# A helical minibinder against a major capsid protein

The starting design was a 63-residue minibinder with two helices joined by a loop, and its target was a major capsid protein.

Target sequence: MARIDAQLLLSENQAVTGASANSNVIDLGSTGGFMHPLYFDVKLTTPMTSGKITKVKVQSAATEGFDSPADEVEVSVPDSLIQTRACTVAQFFSPIKYGNRYIRLVYTASEAVGGKVFAYMTDGIQVTL

Starting binder: MSERERRLREKERFFEETRRWLFERKERIQEYGSEIEKDEYEALLEQALENREDLQKWWRENQ

Computed backbone of the complex, before any changes:
């Protein structure tokens, strides 16, 4: 029902170039108000040539076009993280506002070149079995 | 049970599970810290703390 499959991919080798990029949109299949938080894991699988990812934000919306998106939570990527090698960029949890069915990540970057991300979302209940 | 009562119980479960997940996440970062690069460990720990603060804000705004 409110459970999300563990292999929902937000980014699959997605280039993050320039100042910002949006991940794929995931359709949760029903409106929000989930009984448990969603877990997000963002990895830089192709290192940056220059620049870095500085922030990762969760957005949700009632419509697939994200006409009136809600900002759920966000995390900063510390400047000390070395992104000229493959690394984990962010790992965090977010709820989703009641009524919103679609989610995506928004990556903020500082003049990024070369990097590609792999990101997925999972239902936290499956992790605690 | 009324629909209002059901929604309140669901919201309370959600907040309790979120709090539990934050606690477990912090423990995992501390447990695995020696297996990853120092800069990754420090980034993940800072993010866990920031995530906790942001979730507490989310709880206040969405009660």
């Amino acid at each position: 029902m409110a459970r999300i499959d563990a292999q929902l991919l937000l980014s699959e080798n997605q280039a993050v170039t320039g100042a910002s990029a949006n991940s794929n949109v995931i359709d949760l299949g029903s409106t929000g108000g989930f009984m448990h938080p969603l877990y997000f894991d963002v990895k830089l699988t192709t290192p940056m040539t220059s620049g870095k990812i500085t922030k990762v934000k969760v957005q949700s919306a009632a419509t697939e076009g994200f006409d009136s998106p809600a900002d759920e939570v966000e995390v900063s990527v510390p400047d000390s993280l070395i992104q000229t090698r493959a690394c984990t960029v962010a790992q965090f949890f977010s709820p989703i506002k009641y009524g919103n069915r679609y989610i995506r990540l928004v990556y903020t970057a500082s003049e990024a070149v070369g990097g590609k991300v792999f990101a997925y979302m999972t239902d936290g209940i499956q992790v605690t079995l | 049970m009324s629909e209002r009562e059901r929604r309140l119980r669901e919201k309370e479960r959600f907040f309790e599970e979120t709090r539990r997940w934050l606690f477990e996440r912090k423990e995992r970062i501390q447990e695995y810290g020696s297996e990853i690069e120092k800069d990754e460990y420090e980034a993940l720990l800072e993010q866990a703390l920031e995530n906790r603060e942001d979730l507490q804000k989310w709880w206040r705004e969405n009660q």

The binder's second helix lay across the target's strands. Along it, Asp39 formed a salt bridge with target Arg85, while Glu40, Gln47, Glu50, Asn51 and Asp54 hydrogen-bonded to target backbone and Trp58 lay against target Glu72 and Pro95. The first helix brought Phe14 to target Met35 and Pro95, Trp21 to Phe93, and Arg25 to Gln91.

All structures and binding outcomes here were predicted by computation, and none was measured.

## Candidate 1

The pair p.Thr18Val + p.Glu37Arg was predicted to be neutral, so the starting design remained the running best. Val18, in the first helix, reached target Phe93. In the loop, Arg37 hydrogen-bonded to the backbone of target Ile82 and Ala86 but placed a positive charge near target Arg85, which lost its salt bridge to binder Asp39. Gains and losses may have cancelled.

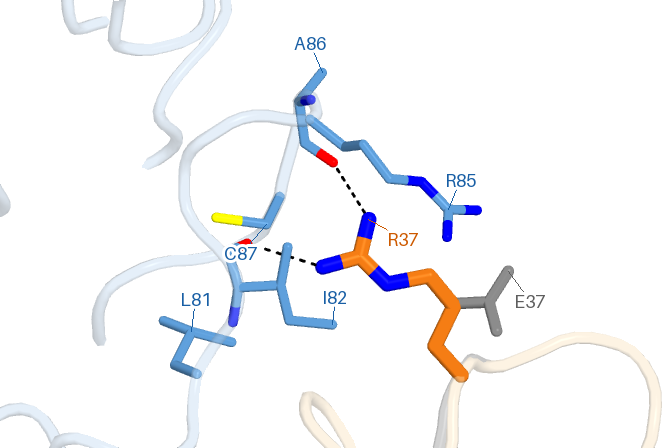
The p.Glu37Arg change near target Ile82, Arg85 and Ala86, with the old side chain gray, the new one orange and target residues blue. Dashes in these pictures mark polar contacts in a single prediction; the description keeps to bonds found in a majority of the models.

## Candidate 2

With p.Glu17Phe + p.Asp54Glu, predicted affinity was much lower. No reliable complex emerged. Binder Glu17 had only grazed target His36 and Pro37, whereas Asp54 had bonded to the backbone of target Glu74. Either the bulky ring or the longer acid might have fitted poorly.

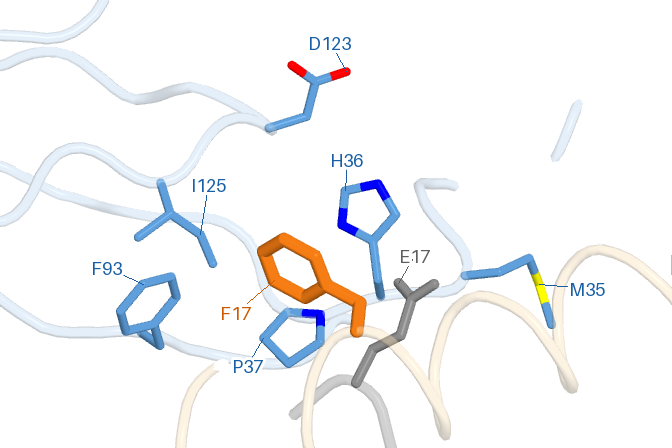
The p.Glu17Phe change near target His36, Pro37 and Phe93.

## Candidate 3

The changes p.Glu40Thr + p.Leu55Pro were predicted to be strongly deleterious. The binder's placement became uncertain. Threonine may have been too short to reproduce Glu40's bond to the backbone of target Thr88. Proline, replacing a leucine that met target Phe93 and Pro95, could also have distorted the second helix.

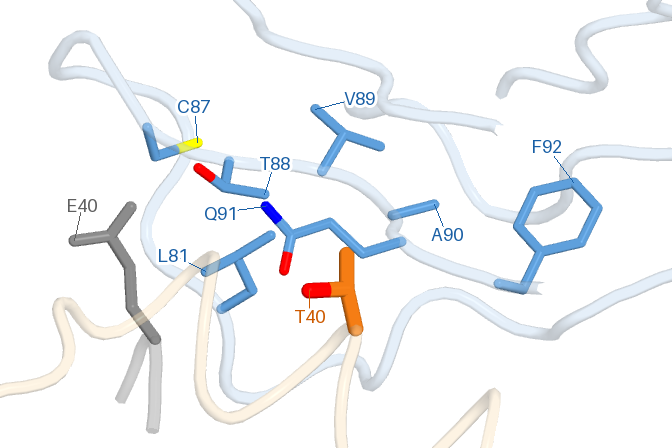
The p.Glu40Thr change, overlaid on the earlier pose, near target Leu81, Cys87 and Thr88.

## Candidate 4

Predicted affinity fell sharply with p.Asp39Val + p.Gln47Met. No dependable binding mode was found. Valine could not keep Asp39's salt bridge to target Arg85, and methionine lacked the amide with which Gln47 had bonded to the backbone of target Ser76, Val89 and Gln91.

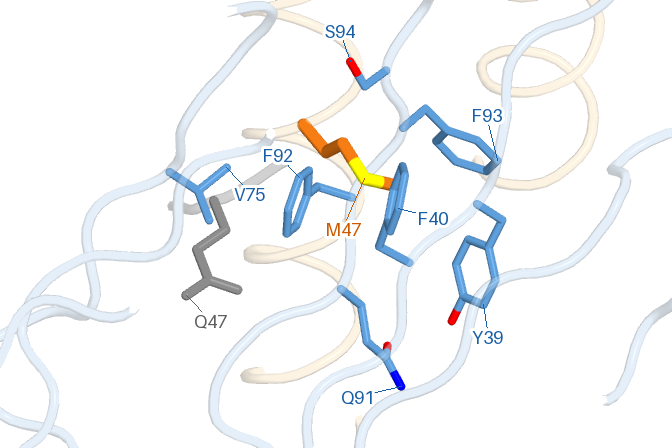
The p.Gln47Met change, overlaid on the earlier pose, near target Val75, Gln91 and Phe92.

## Candidate 5

The combination p.Phe14Thr + p.Thr18Val was predicted to be beneficial and became the running best. Position 14 left target Met35 and Pro95 for His36, while Val18 settled against target Pro37 and Phe93. Binder Phe15 now reached Pro37 and Pro95, although Asp54 lost its backbone bond. Removing the ring may have let the first helix seat its other nonpolar groups better.

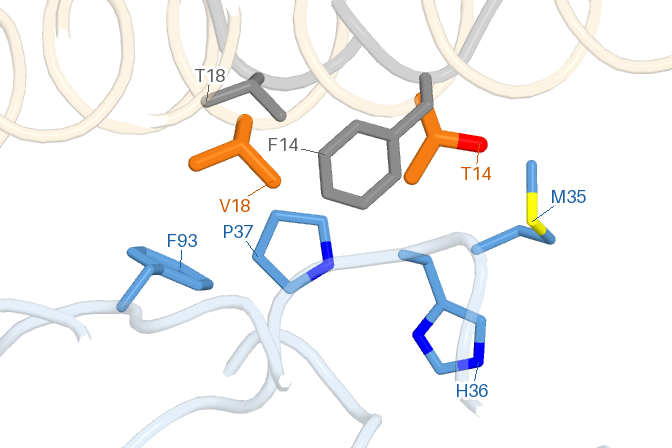
The p.Phe14Thr + p.Thr18Val changes near target Met35, His36, Pro37 and Phe93, with the old binder overlaid on the new pose.

## Candidate 6

For p.Val18Ile + p.Asp39Pro, predicted affinity was far below the running best. The modelled arrangement was unreliable. Isoleucine added bulk where Val18 met target Pro37 and Phe93, and proline removed the acid facing target Arg85. As in candidate 4, losing binder Asp39 was a plausible but unisolated cause.

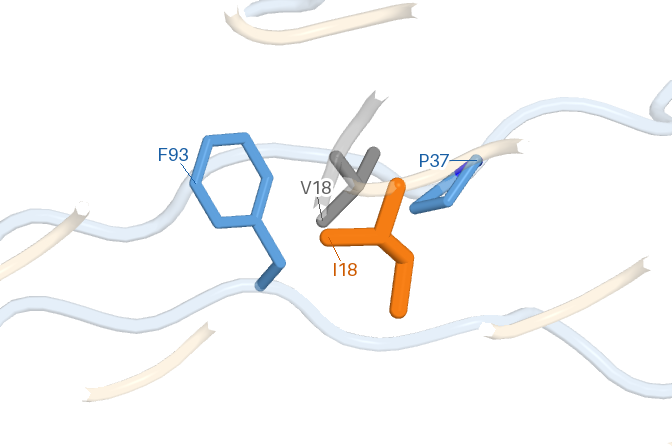
The p.Val18Ile change near target Pro37 and Phe93.

## Candidate 7

Together, p.Ile36Leu + p.Trp58Phe were predicted to be highly deleterious. The complex could not be modelled with confidence. The loop's Ile36 had touched target Leu129. Binder Trp58 had hydrogen-bonded to target Glu72 and covered Pro95, Ile96 and Lys97, whereas phenylalanine offered a smaller ring and no side-chain donor.

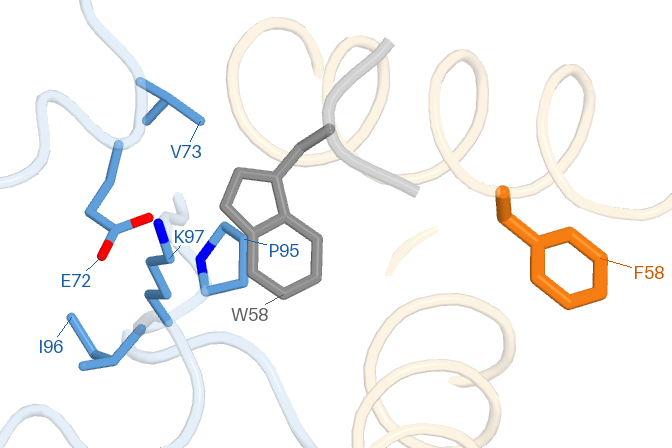
The p.Trp58Phe change, overlaid on the earlier pose, near target Glu72, Pro95 and Lys97.

## Candidate 8

Predicted affinity was higher with p.Arg25Leu + p.Asp54Asn, which became the running best. Asn54 restored the bond to the backbone of target Glu74, perhaps because a neutral amide suited the acidic surroundings. Leu25 gave up arginine's bond to target Gln91, which binder Trp21 now touched. Binder Glu17 reached target Phe93, while Thr14 and Phe15 lost contacts.

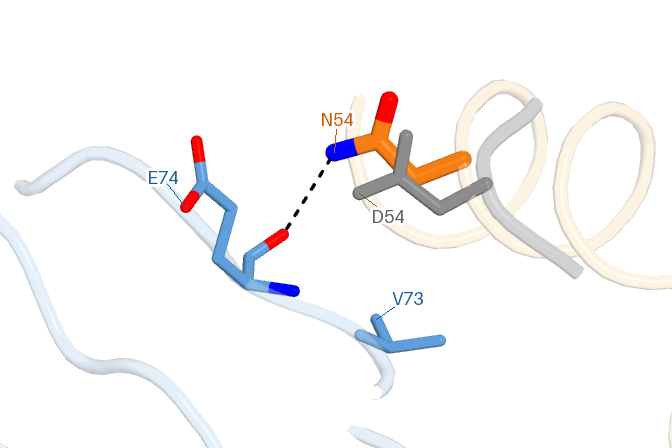
The p.Asp54Asn change beside target Val73 and Glu74.

## Candidate 9

The set p.Phe23Asp + p.Ile36Leu + p.Glu37Tyr was predicted to be beneficial and was carried forward. In the loop, Tyr37 traded a salt bridge with target Arg85 for nonpolar contact with Leu129, and Leu36 brushed Arg85. Position 23 stayed clear of the target. Farther away, binder Glu3 reached target Tyr98 and Arg13 bonded to the backbone of target His36. These scattered shifts did not single out a cause.

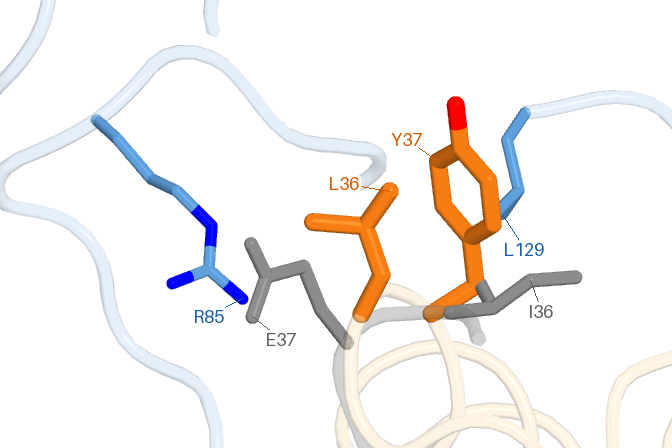
The p.Ile36Leu + p.Glu37Tyr changes near target Arg85 and Leu129.

## Candidate 10

Predicted affinity was much lower for p.Glu10Ala + p.Trp58Phe. Ala10 met target Met35 instead of His36. Phe58 touched target Met35 and Pro95 but lost the bond to Glu72 and the contacts with Val73, Ile96 and Lys97. Together with candidate 7, this suggested that tryptophan's breadth and ring NH mattered.

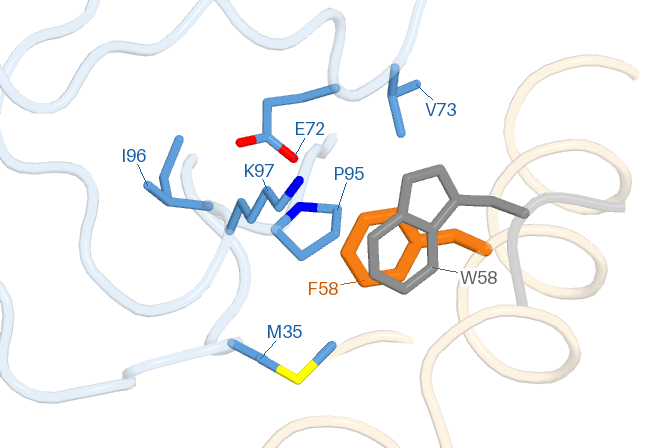
The p.Trp58Phe change near target Met35, Glu72 and Pro95.

## Candidate 11

The changes p.Glu12Leu + p.Tyr32Ala + p.Gln47Asn were predicted to be severely deleterious. Binder positions 12 and 32 had little or no target contact before or after. Asn47 still bonded to the backbone of target Gln91, but no longer to Ser76 or Val89. The shorter amide apparently could not span the strands.

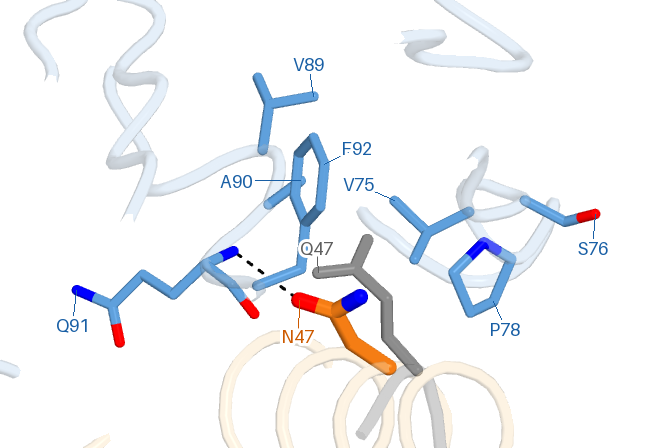
The p.Gln47Asn change among target Ser76, Val89 and Gln91.

## Candidate 12

With p.Val18Met + p.Trp21Leu, predicted affinity was lower. The binder shifted, and Met18 lay against target Pro37 and Pro95 rather than Phe93. Leu21 touched target Pro37 and Phe93 but surrendered tryptophan's contacts with Gln91, Ile125 and Val127, probably leaving this patch less well covered.

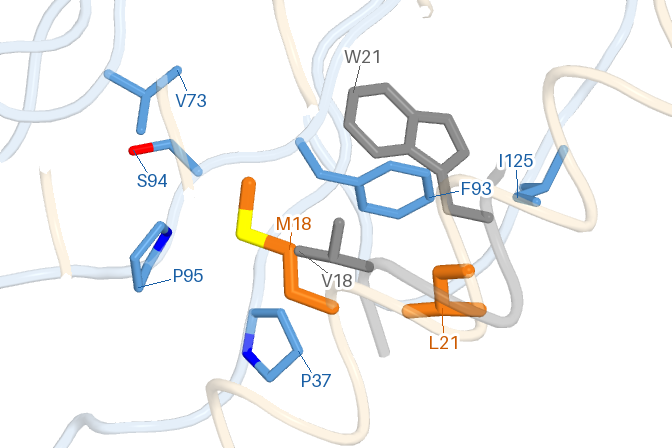
The p.Val18Met + p.Trp21Leu changes near target Pro37, Phe93 and Pro95, with the old binder overlaid on the new pose.

## Candidate 13

A large drop in predicted affinity followed p.Glu17Gly + p.Asp39Glu + p.Asn51Tyr. No credible docking remained. Glycine removed a side chain touching target Pro37 and Phe93 and could have loosened the first helix, while Glu39 lengthened the acid facing target Arg85. Tyrosine may have been too large where binder Asn51 had bonded to the Phe93 backbone.

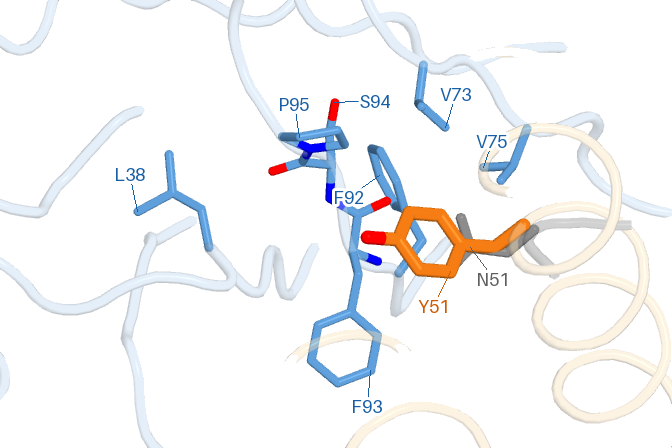
The p.Asn51Tyr change, overlaid on the earlier pose, near target Val75, Phe92 and Phe93.

## Candidate 14

The pair p.Tyr32Ala + p.Glu50Ser was predicted to be strongly deleterious. Binder Glu50 had rested against target Val75 and bonded to both the backbone and side chain of Ser76. Serine, presumably too short, kept none of this. Position 32 made no lasting target contact, though an effect on the binder's fold remained possible.

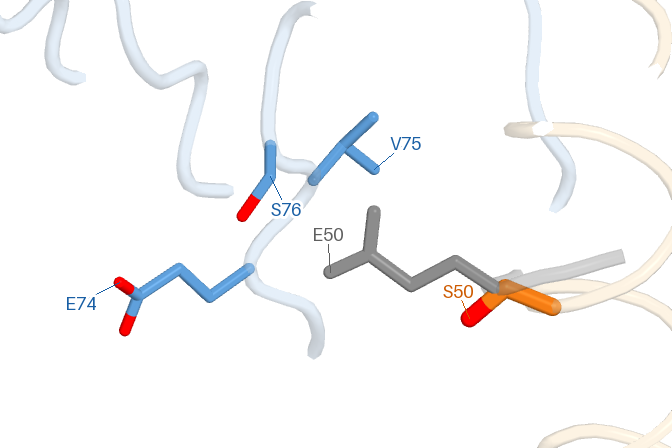
The p.Glu50Ser change beside target Val75 and Ser76.

## Candidate 15

Predicted affinity was far lower with p.Glu40Gly + p.Gln47Leu. The binder found no well-defined position. Glycine removed the side chain that had reached target Leu81, Cys87 and Thr88. Leucine at 47, like methionine earlier, could not hydrogen-bond through its side chain and may have buried target backbone groups without partners.

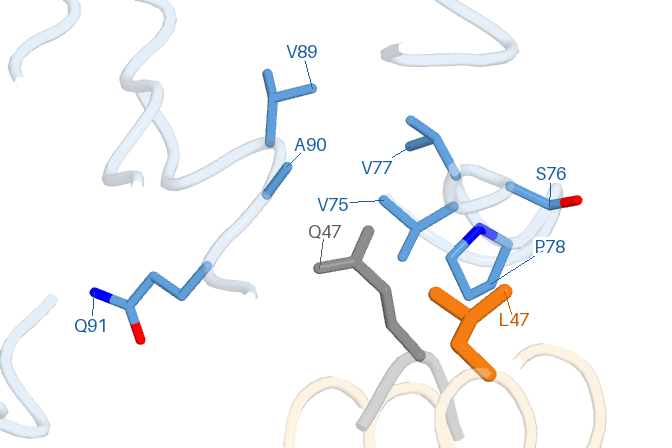
The p.Gln47Leu change, overlaid on the earlier pose, near target Ser76, Val89 and Gln91.

## Candidate 16

The combination p.Glu10Asp + p.Glu17Arg was predicted to be beneficial, making it the running best. Asp10 stayed against target His36 and added a hydrogen bond to Tyr98. Arg17 retained target Pro37 and Phe93 and extended to Ile125. Binder Arg7 and Arg9 reached target Tyr98 and Met35, respectively. A better-anchored first helix may have outweighed lost contacts, including Tyr37's with target Leu129.

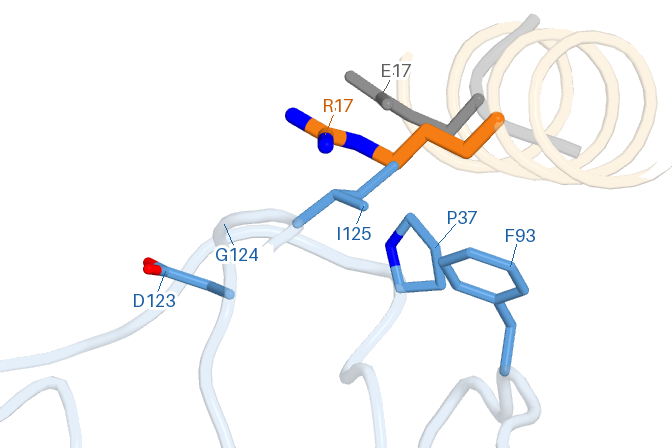
The p.Glu17Arg change near target Pro37, Phe93 and Ile125.

## Candidate 17

For p.Thr14Ala + p.Gly33Ala, predicted affinity was much lower. Ala14 lost threonine's contact with target Pro37 and only skimmed Met35. The binder moved, and its Arg7, Arg9 and Asp10 lost contacts. Position 33 stayed off the target, but replacing a loop glycine might have strained the turn between the helices.

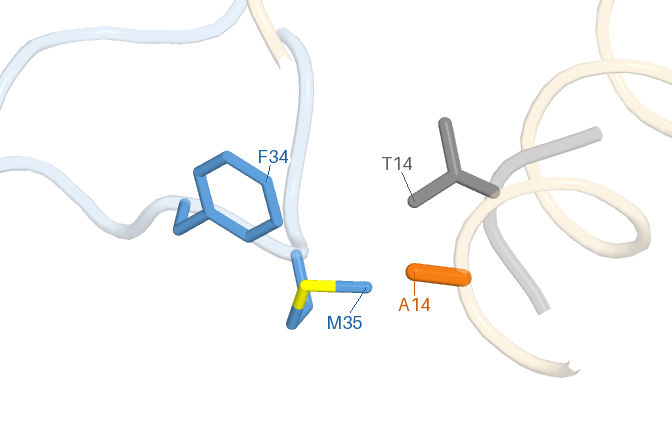
The p.Thr14Ala change near target Phe34 and Met35, with the old binder overlaid on the new pose.

## Candidate 18

The set p.Asp10Ala + p.Lys26Glu + p.Glu50Ser was predicted to be highly deleterious. Ala10 let go of target His36 and Tyr98, and Ser50 again fell short of target Val75 and Ser76. Position 26 remained outside the interface. The binder shifted, plausibly because each helix had lost a polar anchor.

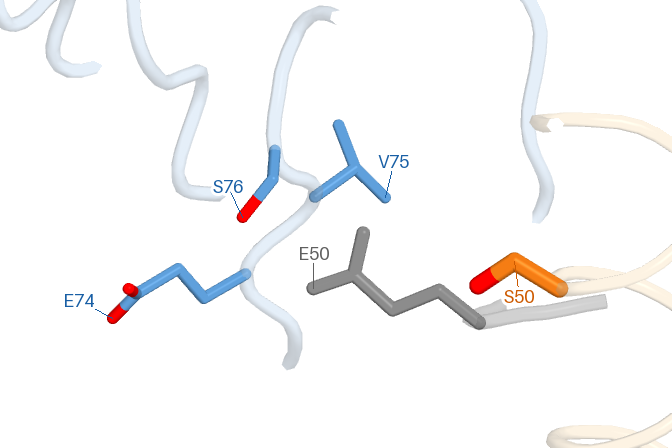
The p.Glu50Ser change beside target Glu74, Val75 and Ser76.

## The resulting design

Candidate 16 was the best overall, with a confidently modelled interface and much higher predicted affinity than the start. It combined the changes from candidates 5, 8, 9 and 16.

Final binder: MSERERRLRDKERTFERVRRWLDELKERIQEYGSELYKDEYEALLEQALENRENLQKWWRENQ

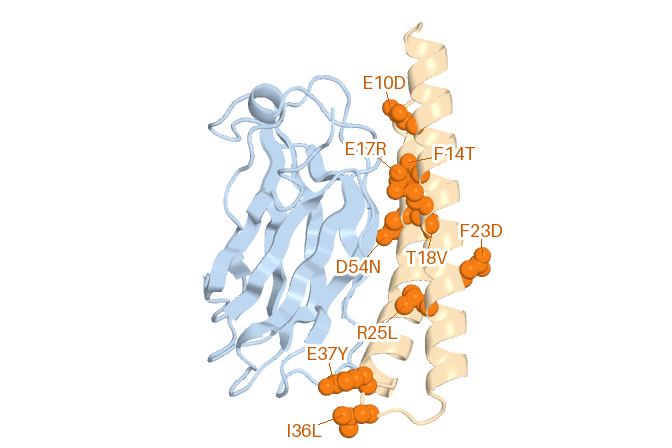
The whole final complex, with the target pale blue, the binder pale orange and side chains that differ from the start as orange spheres.

## What the predictions favored

Because changes came in groups, preferences at single positions were inferences. Along the second helix, the predictions favored polar side chains of the right length to reach target backbone: Glu40 for Thr88, Gln47 for Ser76, Val89 and Gln91, Glu50 for Ser76, Asn51 for Phe93, and Asn54 for Glu74. Binder Asp39 paired with target Arg85 at one end. At the other, Leu55 and Trp58 covered target Pro95, with the tryptophan also bonding to Glu72.

On the first helix, the predictions favored Asp10 facing target His36 and Tyr98, a compact Thr14 at Pro37, and Arg17, Val18 and Trp21 around Phe93.

They argued against shortening binder positions 40, 47 or 50, placing nonpolar side chains at 39 or 47, enlarging 51, shrinking either interface tryptophan, cutting 10 or 14 down to alanine, or introducing proline or glycine into the helices.